# Edits to a minibinder against a DUF3168 domain-containing protein

The starting design is a helical minibinder of 70 residues that cannot be placed with confidence on its target, a DUF3168 domain-containing protein from Gammaproteobacteria. All structures and binding effects described here are inferred by computation, not observed in experiments.

Target sequence: MPPLFAICAANAGVTALLGDGPTRLYPFGDAPENVAKPYAVFQVLNGVPENYLDDPPDVDAWNIQIDIYATTGNSAEAVQKALRRALEGVCHITRLGRTGTEPSTQLKTTSLDISWYHPT

Starting design: SHLRRFMMRFVDILFGNRGKEEKEEIRRLIERGDYDEALRRAADYIERHGASIKALTYYYYLKAVLEARQ

Here is the predicted structure of the unmutated complex.
Amino acid sequence: MPPLFAICAANAGVTALLGDGPTRLYPFGDAPENVAKPYAVFQVLNGVPENYLDDPPDVDAWNIQIDIYATTGNSAEAVQKALRRALEGVCHITRLGRTGTEPSTQLKTTSLDISWYHPT
Amino acid sequence: SHLRRFMMRFVDILFGNRGKEEKEEIRRLIERGDYDEALRRAADYIERHGASIKALTYYYYLKAVLEARQ
């Protein structure tokens, strides 16, 4: 698993938007209730079986989707841009999502996908 | 704050209904705020028994959060 949180939490552009106590980047499905906006969630897209820590999968890359939730479209896009800038030097950005609206919450949303290489 | 909640959530994901003694030992560490030892014991358990992708995702997330606090 690449150090996604550590890289994002160390980036001033990201922490200016997602905070630093701690940075509002969470595992998918487990963002806190009443979390401050904007926030982001991440999930691994690979269908990887159970693994031991020191015997990682044979897959050379981890595919990760990051979803962003904000009160305005401009805020969502600012977070997407900050995350892209934080990550583009260390992984491959494979998709930039469009800004939309989450029907159940009316929050503005966008996303990006990354492919992270784990060199040995 | 949220860190204790995430640590407890991780323990539930990792153990489910298995490893009751080790699960409770780790939960006690979390209640005392000894998160580094809790993660070390969880890593040892994962090494012996494996873990789901969701449990591994939480492990690496929590490890990174704790390192950022230090």

Each mutant is made from the best design so far, called the reference, and compared with it. Target residues are always labelled as such, and all other residues belong to the binder.

1. R9→F is predicted to be damaging. The edit trades a positive charge in helix 1 for an aromatic ring. Neither design has a reliable placement on the target, so contacts cannot explain the result.

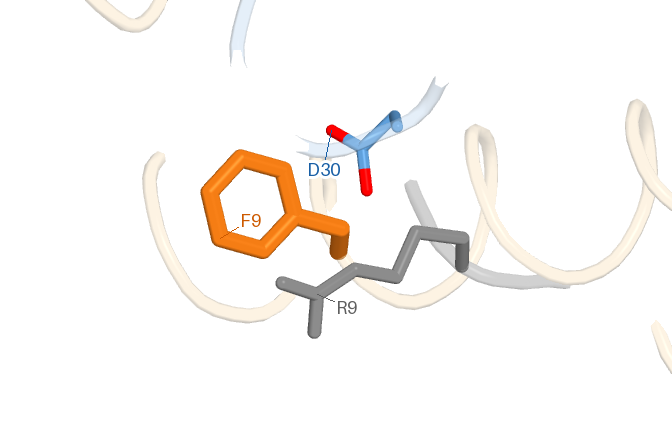
R9→F is shown with target D30, with the old side chain in gray, the new one in orange and the target in blue. Only one of the repeated predictions is pictured each time, with dashes for its possible hydrogen bonds; a bond that most other predictions lack is treated as absent in the text.

2. T57→D + A64→V is also predicted to be damaging. Helix 4 gains a carboxylate and a branched nonpolar side chain, and the binder's position remains uncertain. The effects of the two edits cannot be separated.

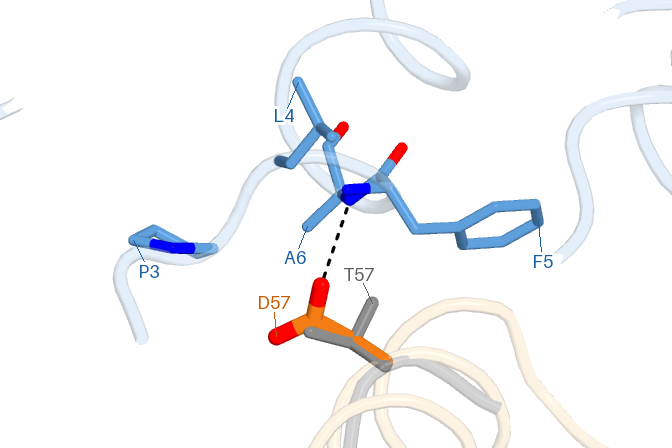
T57→D is shown with target P3, L4, F5 and A6, with the old binder laid onto the new pose.

3. R5→A is predicted to be tolerated, with little change either way. Shortening this helix 1 arginine leaves the binder without a defined interface, and the starting design remains the reference.

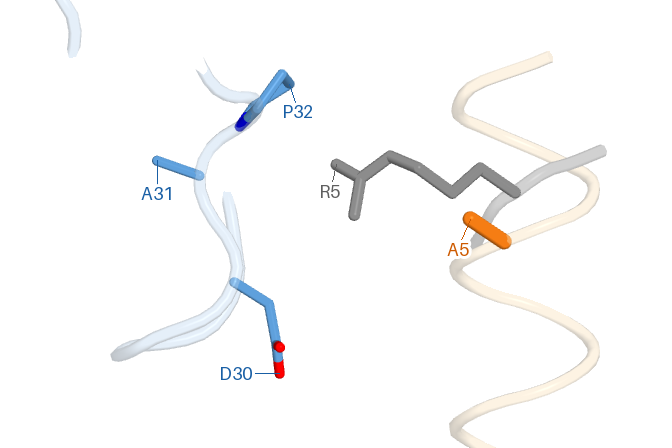
R5→A is shown with target D30, A31 and P32.

4. A64→E is predicted to be advantageous and gives a new reference. The binder now adopts a definite pose, with E64 in helix 4 lying against target P3, F5 and A6 and hydrogen bonding to the backbone of the latter two. These residues lie at the start of a target helix, where exposed backbone NH groups suit a carboxylate, so the glutamate probably anchors the binder by capping that helix.

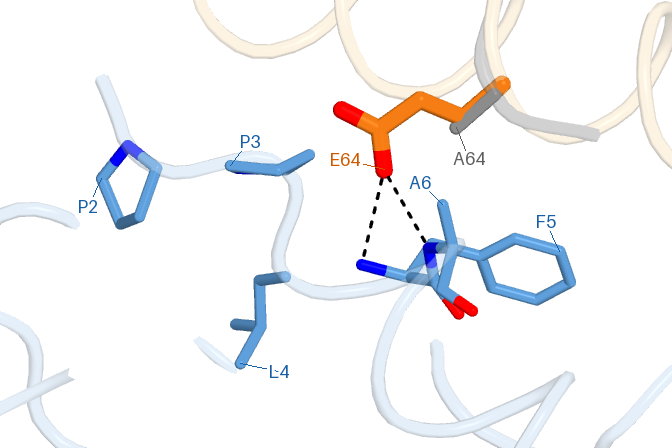
A64→E is shown with the target segment from P2 to A6.

5. Together, R9→Q + E47→Q are predicted to be damaging. R9 forms a salt bridge with target D30, which the neutral Q9 only grazes. In helix 3, E47 rests on target L53, whereas Q47 hydrogen bonds to target D54. Elsewhere, Y59 picks up target L53 and Y61 loses target Y26. The missing salt bridge is a plausible cause, but neither edit is tested alone.

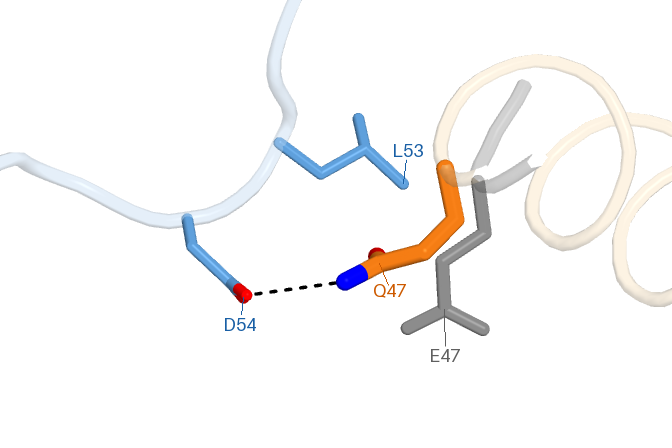
E47→Q is shown with target L53 and D54.

6. T57→M is predicted to be advantageous, and the edit is carried forward. The threonine in helix 4 contacts target M1 and F42; methionine keeps both and extends to target Q43 and V44. Its longer, flexible side chain seems better able to cover the nonpolar surface of this target strand.

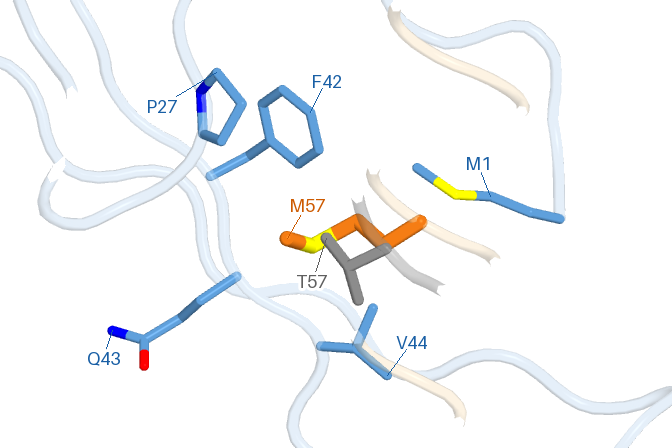
T57→M is shown with target M1, P27, F42, Q43 and V44.

7. For E64→Y, the predicted effect is severely damaging. The reference holds E64 against target P3, F5 and A6, while the mutant has no dependable pose. A bulky, neutral tyrosine presumably cannot reproduce the carboxylate's hydrogen bonds to the target backbone.

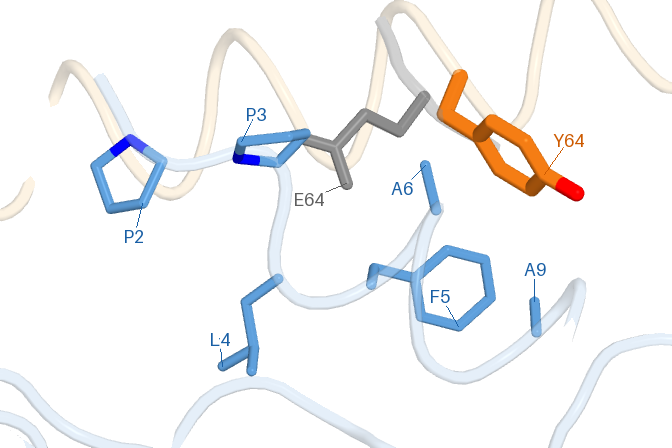
E64→Y is shown with target P2 through A6 and target A9.

8. L56→R is predicted to be advantageous and joins the reference. L56 in helix 4 sits against target W62, but the arginine only brushes it, so the contacts do not explain the gain. A charged side chain may simply suit the margin of the interface better.

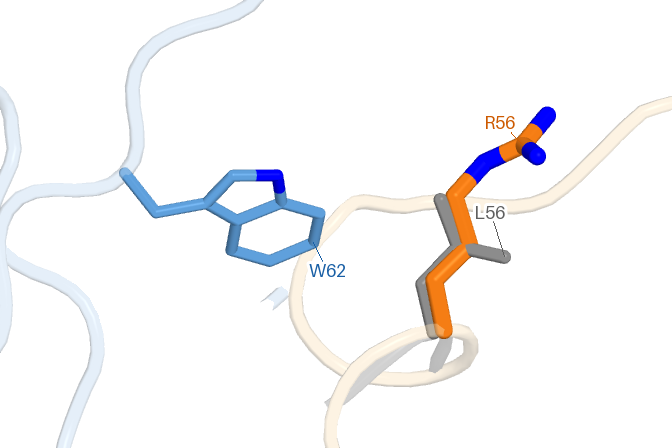
L56→R is shown with target W62.

9. The pair F6→L + K54→E is predicted to be advantageous, and both edits are kept. In helix 1, F6 contacts target Y26 and D30, and the smaller leucine retains only the latter. H2 now meets target Y26 and hydrogen bonds to the backbone of target D30, while Y61 gains packing against target L25. Position 54 in helix 4 makes no lasting target contact before or after. The leucine may let its neighbours settle closer, but the charge reversal could also contribute.

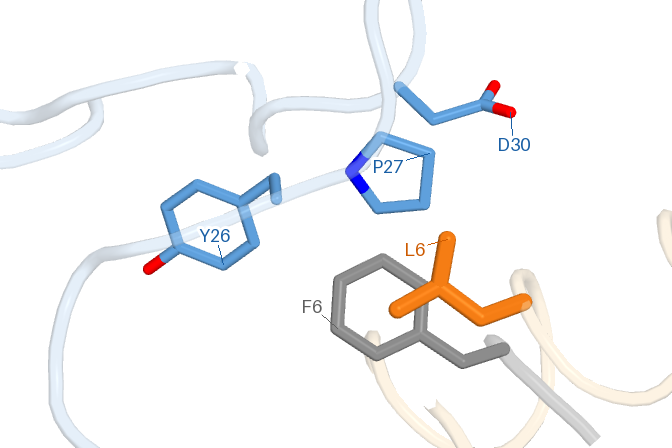
F6→L is shown with target Y26, P27 and D30.

10. Y61→E is predicted to be severely damaging. Y61 in helix 4 nestles among target F5, L25, Y26, P27 and F42 and hydrogen bonds to the backbone of target L25. With glutamate, the binder can no longer be placed reliably. The edit probably both removes the ring's packing and presents a charge to a largely nonpolar pocket.

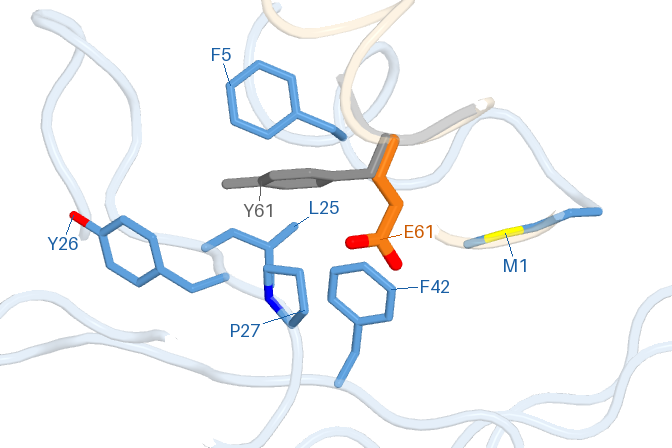
Y61→E is shown with target F5, L25, Y26, P27 and F42, with the mutant laid onto the earlier design's pose.

11. E64→W is predicted to be damaging. Tryptophan still contacts target F5 and A6 and reaches target A9 and T23, but gives up target P3 and both backbone hydrogen bonds. The binder shifts: I53 gains target N46 and M57 gains target F5 and I64, while H2 leaves target Y26 and V65 leaves target F5. The new packing apparently does not make up for the lost helix cap.

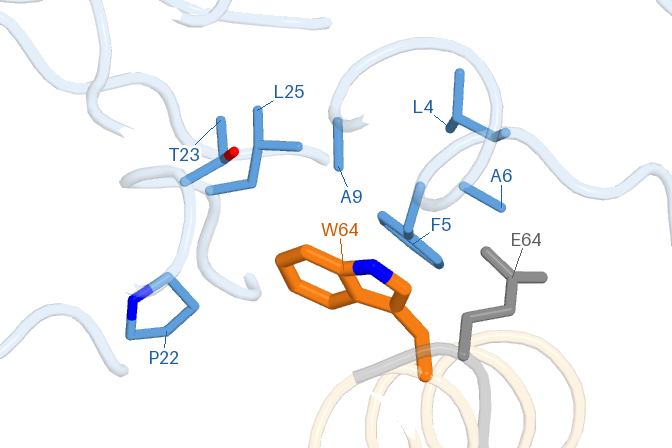
E64→W is shown with target residues including F5, A6, A9 and T23.

12. With L6→M, the predicted effect is damaging. Leucine rests against target D30, whereas methionine makes only glancing contact with target Y26, P27 and D30. Y58 gains packing on target D30, but I53 loses target V44. The compact, branched leucine may seat helix 1 more firmly.

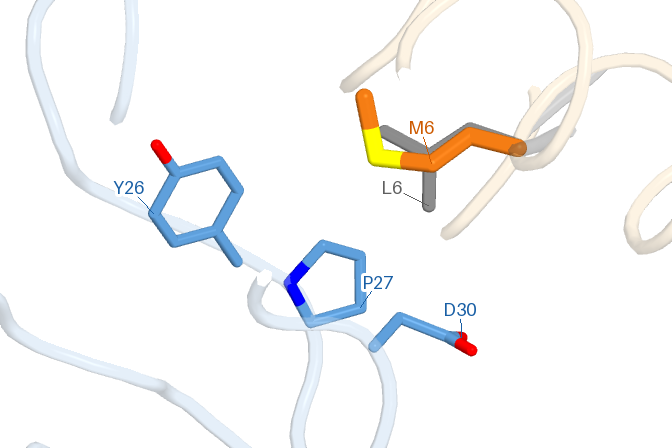
L6→M is shown with target Y26, P27 and D30.

13. Y58→L is predicted to be highly damaging. The tyrosine in helix 4 lies on target P27 and hydrogen bonds to target D30; with leucine, the pose becomes uncertain. Leucine is shorter and has no side-chain hydrogen bond donor, and either difference could matter.

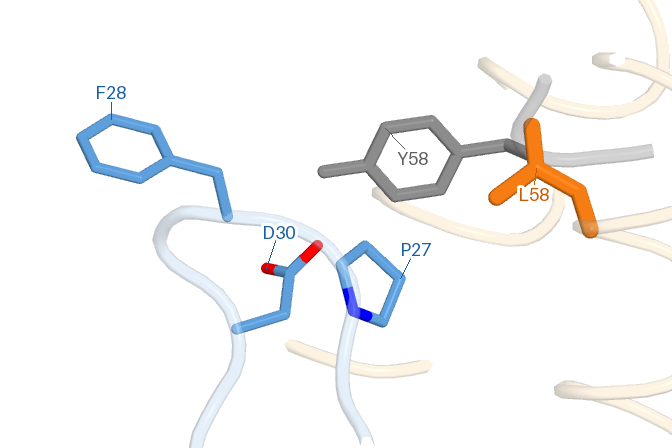
Y58→L is shown with target P27, F28 and D30.

14. Y58→R is predicted to be tolerated, coming out about level with the reference, which keeps Y58. Arginine preserves the contact with target P27 and replaces the hydrogen bond to target D30 with a salt bridge. Alongside the leucine result, this suggests that the position needs reach and a donor group more than an aromatic ring.

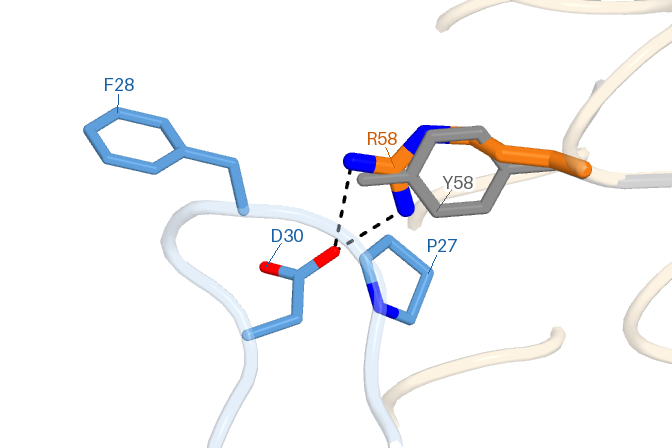
Y58→R is shown with target P27, F28 and D30.

15. Y61→I is predicted to be severely damaging. Without the tyrosine among target F5, L25, Y26, P27 and F42, the binder again lacks a settled position. Nonpolar character alone appears insufficient, since isoleucine offers neither a broad ring nor a hydroxyl for the backbone of target L25.

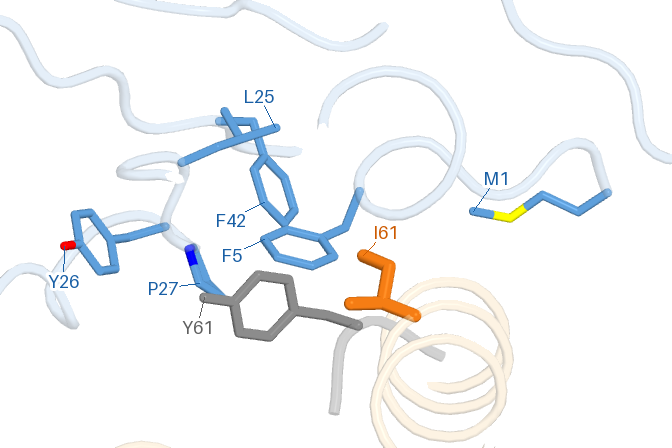
Y61→I is shown with target M1, F5, L25, Y26, P27 and F42.

16. The edit I53→N is predicted to be damaging. I53 in helix 4 covers target V44, G47 and W62, and asparagine retains only the last. A smaller, polar amide is likely a poorer match for this nonpolar patch.

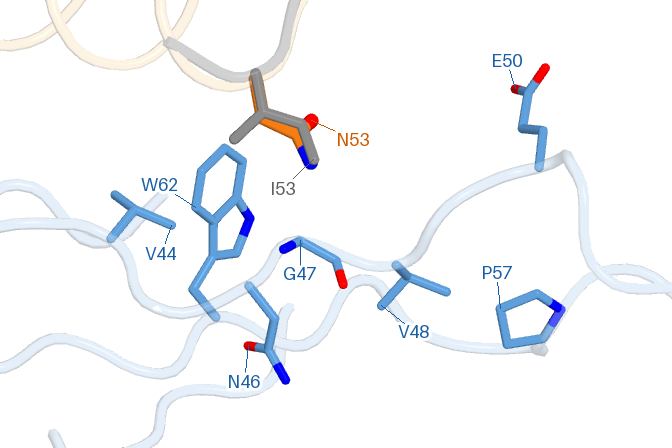
I53→N is shown with target residues including V44, N46, G47 and W62.

17. Y60→F is predicted to be tolerated, with no clear gain, so the reference keeps Y60. This helix 4 tyrosine leans on target M1, and phenylalanine makes only faint contact there. Neither the hydroxyl nor the closer packing seems to contribute much.

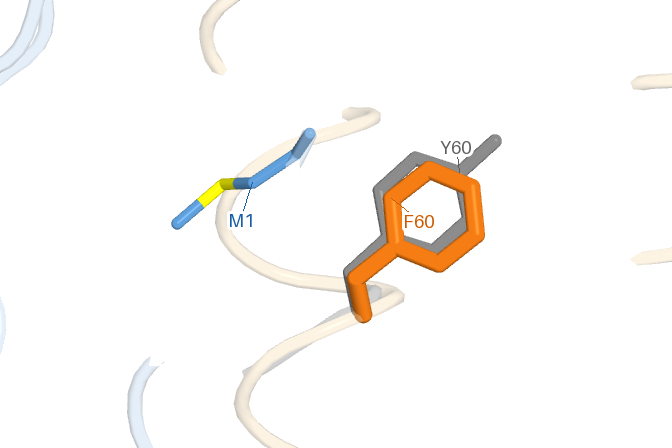
Y60→F is shown with target M1.

The best design overall is mutant 9, which carries F6→L + K54→E + L56→R + T57→M + A64→E. It is predicted to be far better than the starting design, and its interface is modelled with confidence.

Final design: SHLRRLMMRFVDILFGNRGKEEKEEIRRLIERGDYDEALRRAADYIERHGASIEARMYYYYLKEVLEARQ

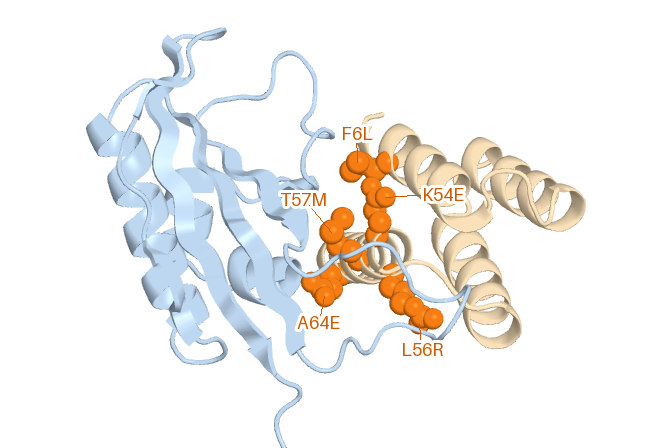
The whole final complex is shown with the target in pale blue, the binder in pale orange and the side chains that differ from the start as orange spheres.

Against this target, the predictions favor an interface carried mainly by helix 4. Its anchors are a glutamate at 64, which hydrogen bonds to the backbone of target F5 and A6, and a tyrosine at 61, which fills the pocket lined by target F5, L25, Y26, P27 and F42. Nonpolar side chains extend the contact, with methionine at 57 over target M1, F42 and V44, and isoleucine at 53 over target V44, G47 and W62. V65 also meets target F5, though it is never varied. Position 58 is best served by a long donor for target D30, either tyrosine or arginine, while position 60 accepts tyrosine or phenylalanine and position 56 prefers arginine to leucine. From helix 1, H2, L6 and R9 add a backbone hydrogen bond, packing and a salt bridge, respectively, all with target D30.

The predictions disfavor tyrosine or tryptophan at 64, glutamate or isoleucine at 61, leucine at 58, asparagine at 53 and methionine at 6. Less directly, they also argue against removing the positive charge at 9.